# Nanobody substitutions against UPF0102 protein UX39_C0002G0045

The target is UPF0102 protein UX39_C0002G0045 from Candidatus Magasanikbacteria; the sequence used may be a single domain of it. The binder is a nanobody of 112 residues.

Target sequence: MAQGGNTKLTLGRWGEEQAAHYIRGLGFNVLERNFFARVGELDIVAQRHGVLNFFEVKTRRNASHGTHESVTAGKRHRFACAVRVYLQRRRVPHDHPCQCGVITVVGFPGGPCAITLWYLSTFDLTWF

Starting nanobody sequence: EVQLVESGGGLVQAGGSLRLSCVASGITISDRLMAWYRQPPGNERDWVATIAGSSSIYADSVKGRFTVSRDNAKNTLYLQMNSLEPEDTATYYCWDLYDSIWGQGTLVTVSS

Here is the predicted structure of the unmutated complex.
Amino acid sequence: MAQGGNTKLTLGRWGEEQAAHYIRGLGFNVLERNFFARVGELDIVAQRHGVLNFFEVKTRRNASHGTHESVTAGKRHRFACAVRVYLQRRRVPHDHPCQCGVITVVGFPGGPCAITLWYLSTFDLTWF
Amino acid sequence: EVQLVESGGGLVQAGGSLRLSCVASGITISDRLMAWYRQPPGNERDWVATIAGSSSIYADSVKGRFTVSRDNAKNTLYLQMNSLEPEDTATYYCWDLYDSIWGQGTLVTVSS
């Protein structure tokens, strides 16, 4: 039986797993998880219909701590930098179709799980 | 060692057709996200088409004229180019996301 002793450390991993399952149900193919760069990280890299998608996953135990996620300029900057590093490392030319989004997961293992996906505009990528 | 080798380029008159091939070695290309790009003389590489699983997408400038496909048994990616125009003149490259590699390119010249 899995114990809940590492719930804080494993809540994020649980949320990423739920997010990955969720987007697979929407027709995405998950290409890579937990891509790390010096200045930031990407939780999920996926594709659907040949379009590259980069997702940040945000996990909360319950809605009272906010499905309203205030993304600071610093957090968005690190995400965008990680996307740029990924594109450079995979040698992806600048005009390949790409999208960036946020997946929010509200819940916990053995409990409720509500998931939403929304996309960031391409404008958010051009400022870095 | 992973390699992508393009072939099938050449000189063709406007309105003609060519099929480019990209033979992969050291990897199995089935189900991979792969793409064709082209570099017109004196310009940057432009995206042409992407294949991923059973889906394919195309740049607006080539939709309806070009078709990307693959033959898993031959480990080969193809680009069928129909109704060629002088603006299609470029060196064509194939690319693989997973191993982050490019082929050496094959030159296509379309004359009027």

No binding was measured here: the structures and the ranking of every variant were both computed.

## The site and the starting interface

Residues were numbered sequentially along each chain, so nanobody positions do not follow an antibody numbering scheme. The target surface combined strand residues (N29, L31, Q47, R48, V51, L52), helix residues (Y86, R89, R90) and loop residues (G27, H49, G50, R91, V92, P93, D95, H96, P97). It therefore offered a small greasy area, several arginines and a proline-containing loop.

In the starting model, nanobody L33 in CDR1 rested against target Q47 and L52. In CDR2, T50 contacted target G50 and H96, A52 touched Q47, S55 met H49, and I57 sat against G50 and P97. In CDR3, the W95 side chain hydrogen-bonded to the backbone of target R90 and R91 and contacted V92, while L97 and S100 both lay against R90.

Framework residues also took part. Y37 contacted target P93 and hydrogen-bonded to H96. W47 contacted D95 and P97, and its backbone hydrogen-bonded to D95. The W102 side chain hydrogen-bonded to the backbone of R91 and contacted R91 and P93. One feature looked unfavorable: nanobody D46 lay near target D95, a residue of the same charge.

## A52S

The A52S variant was a far poorer predicted binder than the starting design, which remained the template. A52, in CDR2, had made a small contact with target Q47. The model gave no reliable placement for S52, so its new contacts could not be read. Serine is close to alanine in size but more polar, and the lost contact was minor; the contacts alone do not explain so large a drop.

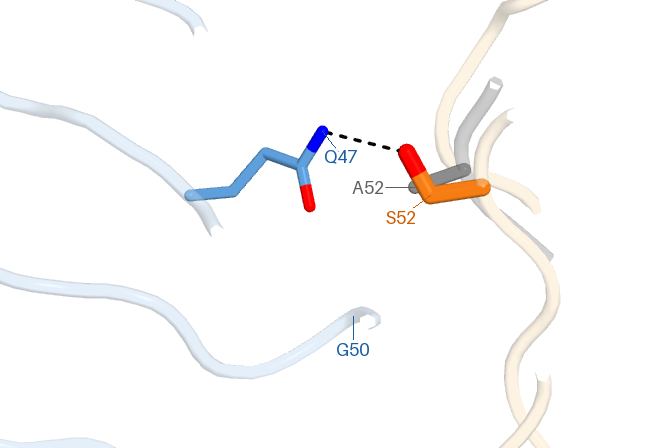
Close-up of A52S with target residues Q47 and G50; the old side chain is gray, the new one orange and the target's residues blue. Only one of the repeated predictions is pictured each time, with dashes for its possible hydrogen bonds; the discussion ignores those that don't recur across predictions.

## I57L, L97N and S100T

This triple variant underperformed the template by a wide margin in silico, and the starting design was kept. Before the change, I57 in CDR2 contacted target G50 and P97, while L97 and S100 in CDR3 both lay against R90. None of the three replacements was placed with confidence. L97N may have contributed, since it exchanged a hydrophobic side chain for a polar one, but the three effects cannot be separated.

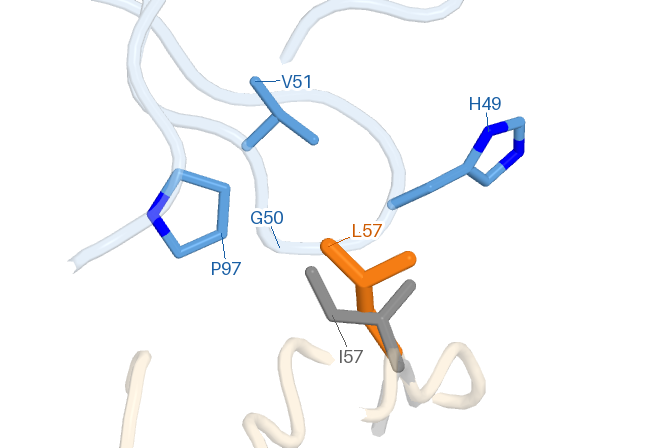
Close-up of I57L with target residues H49, G50, V51 and P97.

## T50N, S55H and S100Q

Together, these substitutions made a far poorer predicted binder, and the template did not change. T50 had contacted target G50 and H96, S55 had contacted H49, and S100 had contacted R90. The binding pose was again uncertain, leaving no dependable contacts for N50, H55 or Q100. Glutamine is much larger than serine, so crowding near R90 is one possible cause, though nothing here isolates it from the two CDR2 changes.

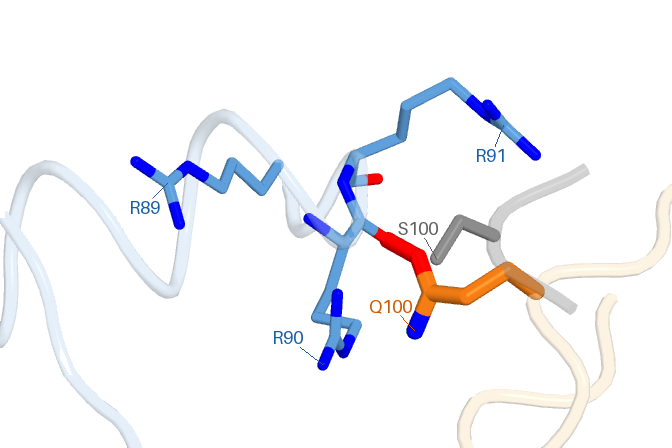
Close-up of S100Q with target residues R89, R90 and R91.

## A52S, S55Y and S100T

Far below the template in predicted binding, this variant was not carried forward. Its substitutions altered the small CDR2 contacts with target Q47 and H49 and the CDR3 contact with R90, and the model could not place the new side chains reliably. A52S alone had already brought a drop of this order, so it may account for much of the result. What S55Y and S100T added remains unknown.

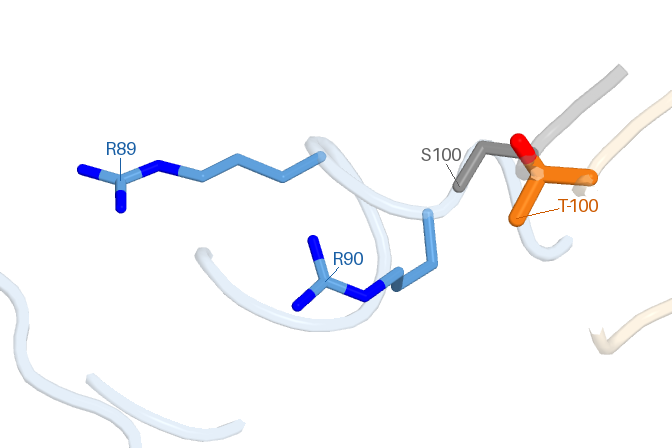
Close-up of S100T with target residues R89 and R90.

## A52F, S55Q and I57V

This CDR2 variant outperformed the starting design in silico and became the new template. Where A52 had reached only target Q47, F52 contacted N29, L31 and Q47. Q55 kept the contact with H49 and added side-chain hydrogen bonds to Q47 and to the backbone of H49. V57 contacted H49 and G50, whereas I57 had contacted G50 and P97.

The larger aromatic surface of F52 and the longer polar side chain of Q55 are both plausible sources of the gain. Because the three substitutions arrived together, neither can be credited alone.

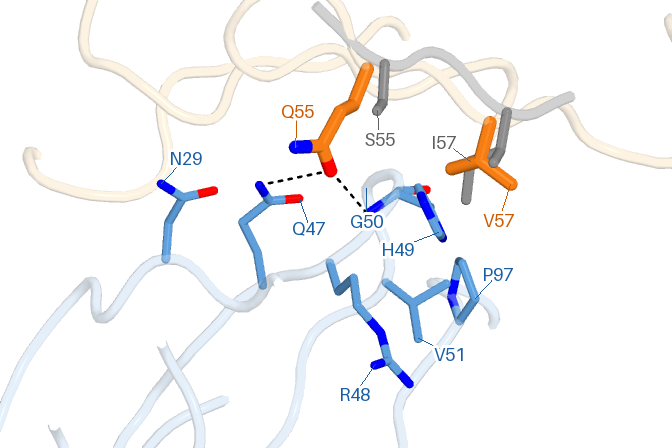
Close-up of S55Q and I57V with target residues N29, Q47, R48, H49, G50, V51 and P97.

## F52S, V57A and W95R

Against the new template, this variant was a far poorer predicted binder and was set aside. It replaced F52, which spanned target N29, L31 and Q47; V57, which touched H49 and G50; and W95, whose side chain hydrogen-bonded to the backbone of R90 and contacted V92. No trustworthy pose emerged for the replacements. W95R also put a positive charge into an arginine-rich area, where repulsion is likely, but its share of the loss cannot be told from that of the two CDR2 changes.

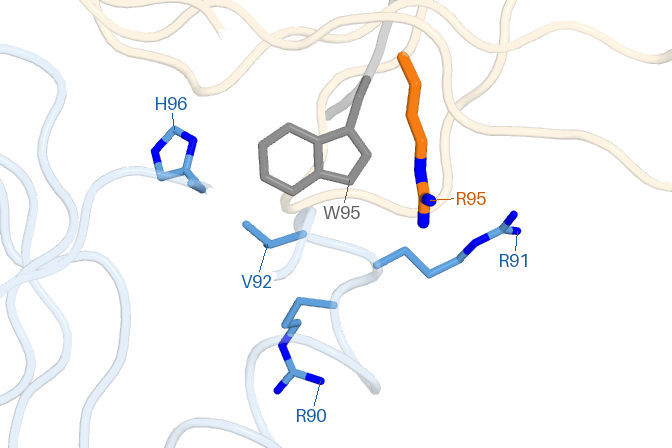
Close-up of W95R with target residues R90, R91, V92 and H96.

## F52A

Returning position 52 to alanine gave a far poorer predicted binder, so F52 stayed in the template. This was a single substitution, and it tested the phenylalanine directly. F52 had covered target N29, L31 and Q47; A52 could not be placed confidently. The likely reason is the loss of aromatic surface, which suggests that the template had come to depend on F52.

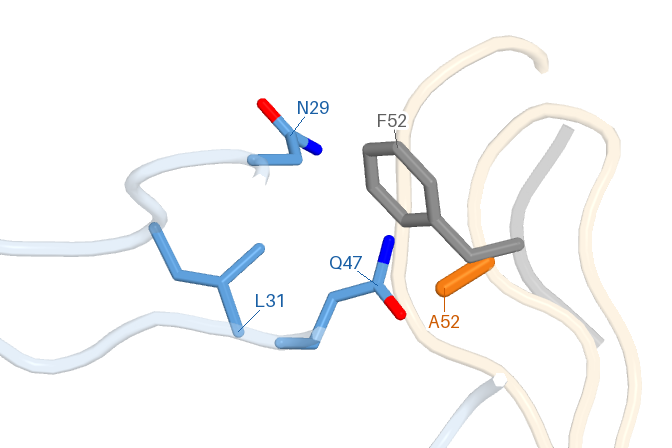
Close-up of F52A with target residues N29, L31 and Q47.

## F52A, V57I and L97F

This combination also fell far short of the template in silico, and the template was retained. Here the contacts could be read. A52 made only marginal contact with target Q47 and G50. I57 kept H49 and G50 and added V51, while F97 extended from R90 alone to L31, L52, Y86 and R90.

Those gains came with losses. The side-chain hydrogen bonds from W95 to the backbone of R90 and from S100 to the backbone of R89 disappeared, and Q55 exchanged its bond to Q47 for one to H49. F52A alone had already been very unfavorable, so it probably contributed heavily here.

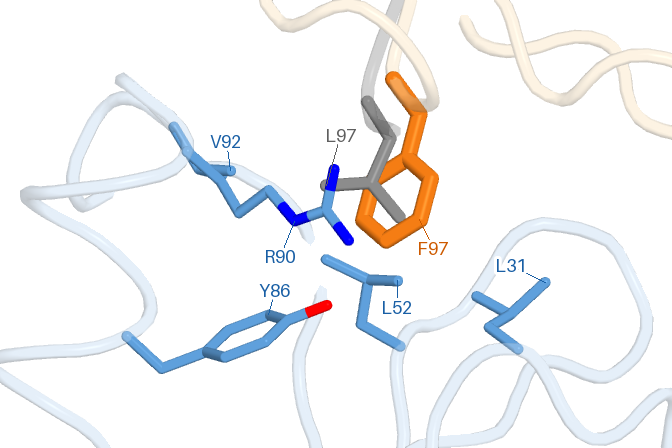
Close-up of L97F with target residues L31, L52, Y86, R90 and V92.

## L33H

The L33H variant was a far poorer predicted binder, and L33 was retained. In the template, this CDR1 leucine contacted target L31, Q47 and L52. H33 had no reliable modelled position. Histidine is more polar than leucine and so probably suits the two target leucines less well.

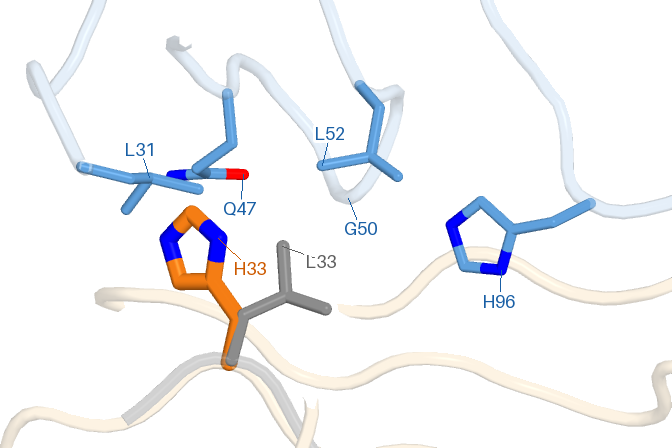
Close-up of L33H, laid onto the earlier design's pose, with target residues L31, Q47, G50, L52 and H96.

## D31N, L33Y and Y98K

This variant outperformed the template in silico and replaced it. The clearest change was at position 33. Y33 kept the contacts with target L31, Q47 and L52, added G50 and H96, and formed side-chain hydrogen bonds to H96 and to the backbone of G50.

Position 31 had no steady target contact before or after the change. Y98 had hydrogen-bonded to R90 through its backbone, whereas K98 only grazed that residue. W95 gained contact with H96, and V57 lost H49. Tyrosine combines an aromatic ring with a polar hydroxyl, which may suit this mixed surface, but the contributions of D31N and Y98K were not isolated.

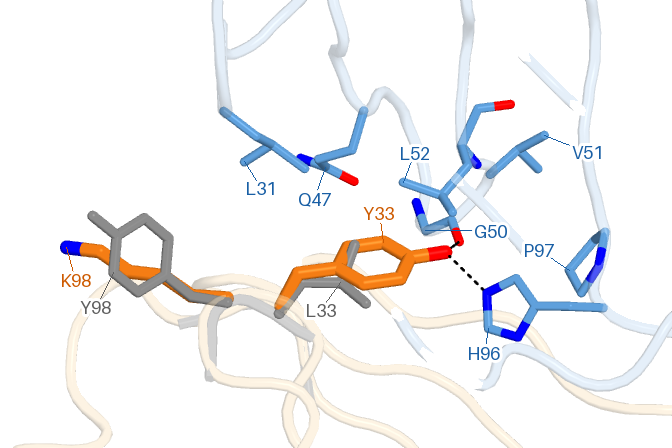
Close-up of L33Y and Y98K with target residues L31, Q47, G50, V51, L52, H96 and P97.

## L97F

Tested alone, L97F gave a poorer predicted binder, and the template kept its leucine. L97 had contacted target L52, Y86 and R90. F97 held all three, added L31 and made a backbone hydrogen bond to R90; K98 gained a backbone bond to R90 as well.

Nearby, however, W95 and S100 lost their side-chain hydrogen bonds to the backbones of R90 and R89, and W102 lost contact with R91. The bulkier ring may have disturbed its neighbors, at a cost greater than its own added contact.

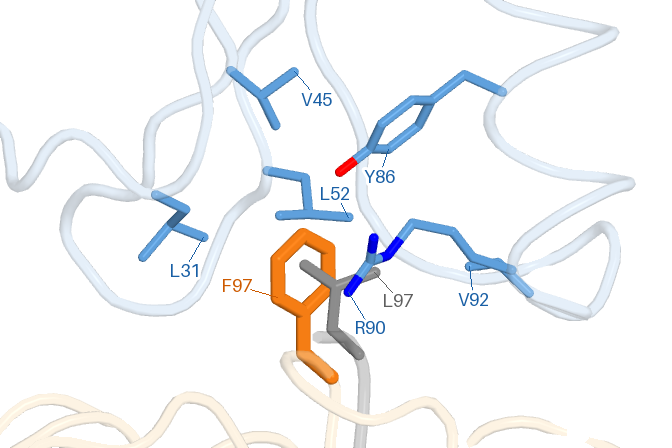
Close-up of L97F with target residues L31, V45, L52, Y86, R90 and V92.

## T50P

With this single CDR2 substitution, the variant was a better predicted binder and became the template. Nanobody T50 had contacted target G50; P50 instead met H96 and P97. Y37 also gained contact with H96, and Q55 gained a hydrogen bond to N29.

W47 now hydrogen-bonded to the backbone of D95 through its side chain rather than to D95 through its own backbone, and D46 no longer lay close to that like-charged residue. Proline's compact, nonpolar side chain probably suits the loop at H96 and P97.

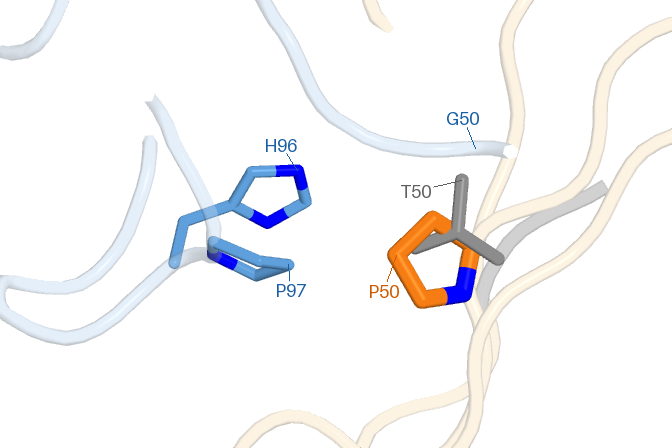
Close-up of T50P with target residues G50, H96 and P97.

## Y33V, V57I and S100P

This variant was a far poorer predicted binder, and the template stood. V33 kept only target Q47, giving up contacts with L31, G50, L52 and H96 and both hydrogen bonds made by Y33. I57 contacted V51 and P97 in place of G50 and V51. P100 touched R90 and R91 but lost the side-chain hydrogen bond of S100 to the backbone of R89.

D46 again lay near D95. Loss of the tyrosine's ring and hydroxyl is a likely contributor, although S100P may have added to the damage.

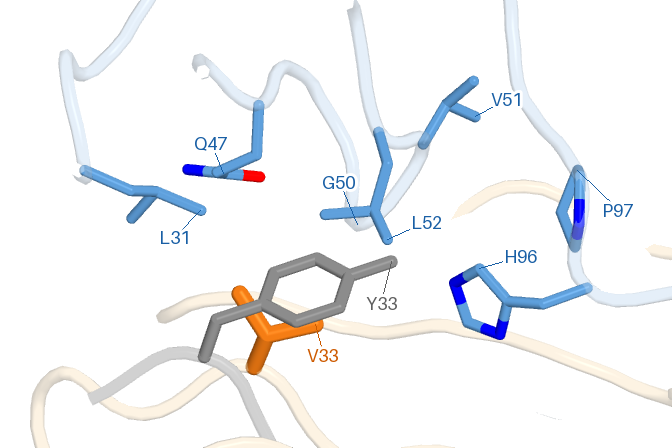
Close-up of Y33V with target residues L31, Q47, G50, V51, L52, H96 and P97.

## S56R

S56R performed about the same as the template in silico and was not carried forward. Both S56 and R56 made only slight contact with target H49 and G50. A position so lightly engaged probably has little influence, even when a small side chain becomes long and charged.

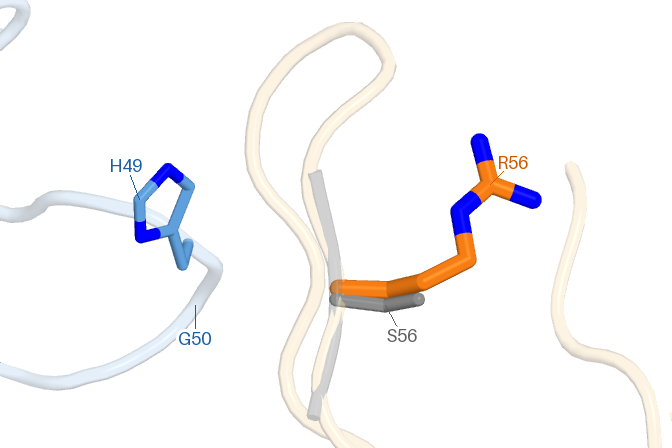
Close-up of S56R with target residues H49 and G50.

## S56T

S56T was likewise level with the template, which stayed unchanged. T56 made the same slight contact with target H49 and G50. Elsewhere, P50 gained contact with target G50, while D46 returned close to D95. These shifts came with no meaningful change in predicted binding.

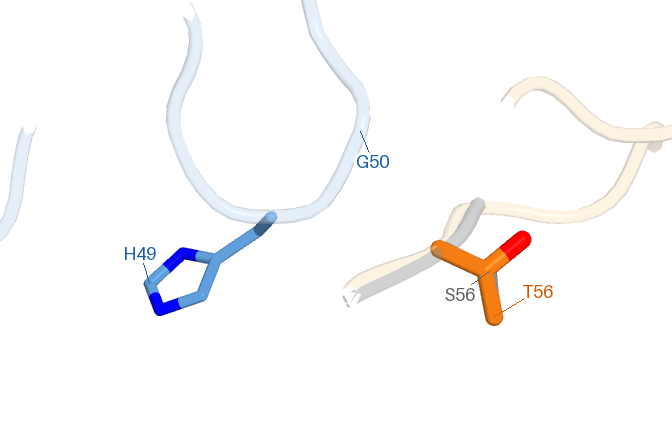
Close-up of S56T with target residues H49 and G50.

## Y33W, S56T and V57R

This variant underperformed the template by a wide margin in silico and was rejected. W33 still contacted target L31, Q47, L52 and H96 but lost G50 and both hydrogen bonds of Y33. R57 kept G50 and V51 and added H49.

Other contacts weakened: W47 lost its hydrogen bond to the backbone of D95, P50 lost P97, and W95 lost H96. S56T alone had been neutral, so the drop probably came from Y33W, V57R or the combination. The lost polar contacts of Y33 are one plausible reason.

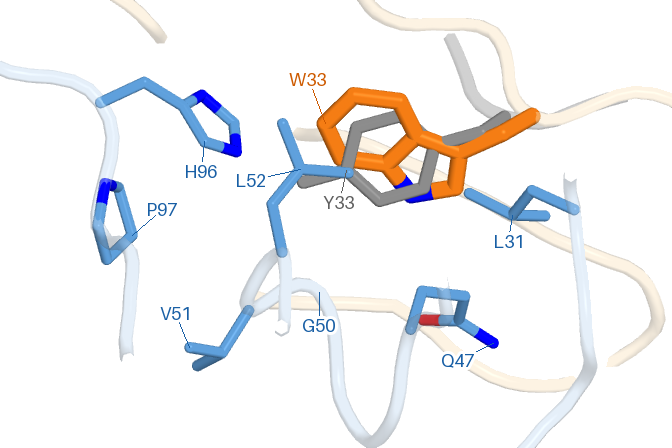
Close-up of Y33W with target residues L31, Q47, G50, V51, L52, H96 and P97.

## The final design

The best design overall was the template established by T50P. Relative to the start, it carried D31N, L33Y, T50P, A52F, S55Q, I57V and Y98K. It was a far better predicted binder than the starting design, and its interface was modelled with confidence.

Final nanobody sequence: EVQLVESGGGLVQAGGSLRLSCVASGITISNRYMAWYRQPPGNERDWVAPIFGSQSVYADSVKGRFTVSRDNAKNTLYLQMNSLEPEDTATYYCWDLKDSIWGQGTLVTVSS

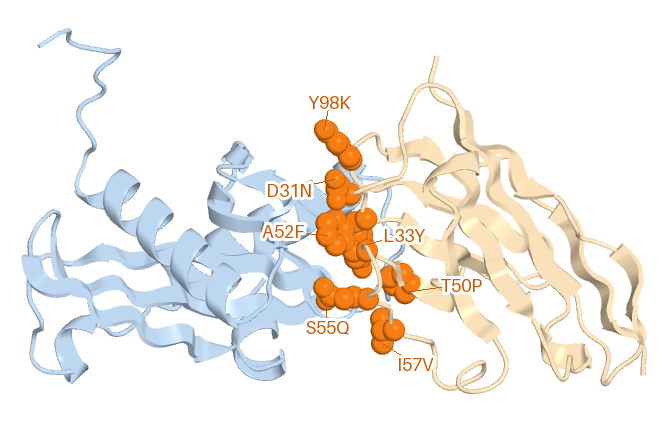
The whole final complex, with the target in pale blue, the binder in pale orange and the side chains that differ from the start as orange spheres.

## What this target wants from a binder

The predictions favor a broad aromatic side chain at nanobody position 52, covering target N29, L31 and Q47. Alanine there was strongly disfavored once F52 was in place, and serine also did badly, both alone in the starting design and within a combination.

Position 33 appears to want an aromatic ring that can also hydrogen-bond. Tyrosine did both, beside L31, L52, G50 and H96. Histidine fared far worse than leucine, and valine and tryptophan appeared only in combinations that ranked far below the tyrosine template.

At position 50, proline was favored by a direct test and sits against H96 and P97. Glutamine at 55 and valine at 57 belong to the best design, but their separate contributions are unknown.

In CDR3, the predictions favor keeping L97 over phenylalanine, whose extra contact came with lost hydrogen bonds nearby. W95 and S100 hydrogen-bond to the target backbone at R90 and R89 and are sensible to preserve. Arginine at 95, and threonine, glutamine or proline at 100, occurred only in failing combinations, so the evidence against each is indirect.

Framework residues Y37, W47 and W102 support the same loop and the neighboring R91, but were never varied. Position 56 tolerated arginine and threonine, making it a poor place to seek gains. Overall, the computed results favor aromatic and compact nonpolar surface backed by well-placed hydrogen bonds, and caution against added bulk that disturbs neighboring contacts.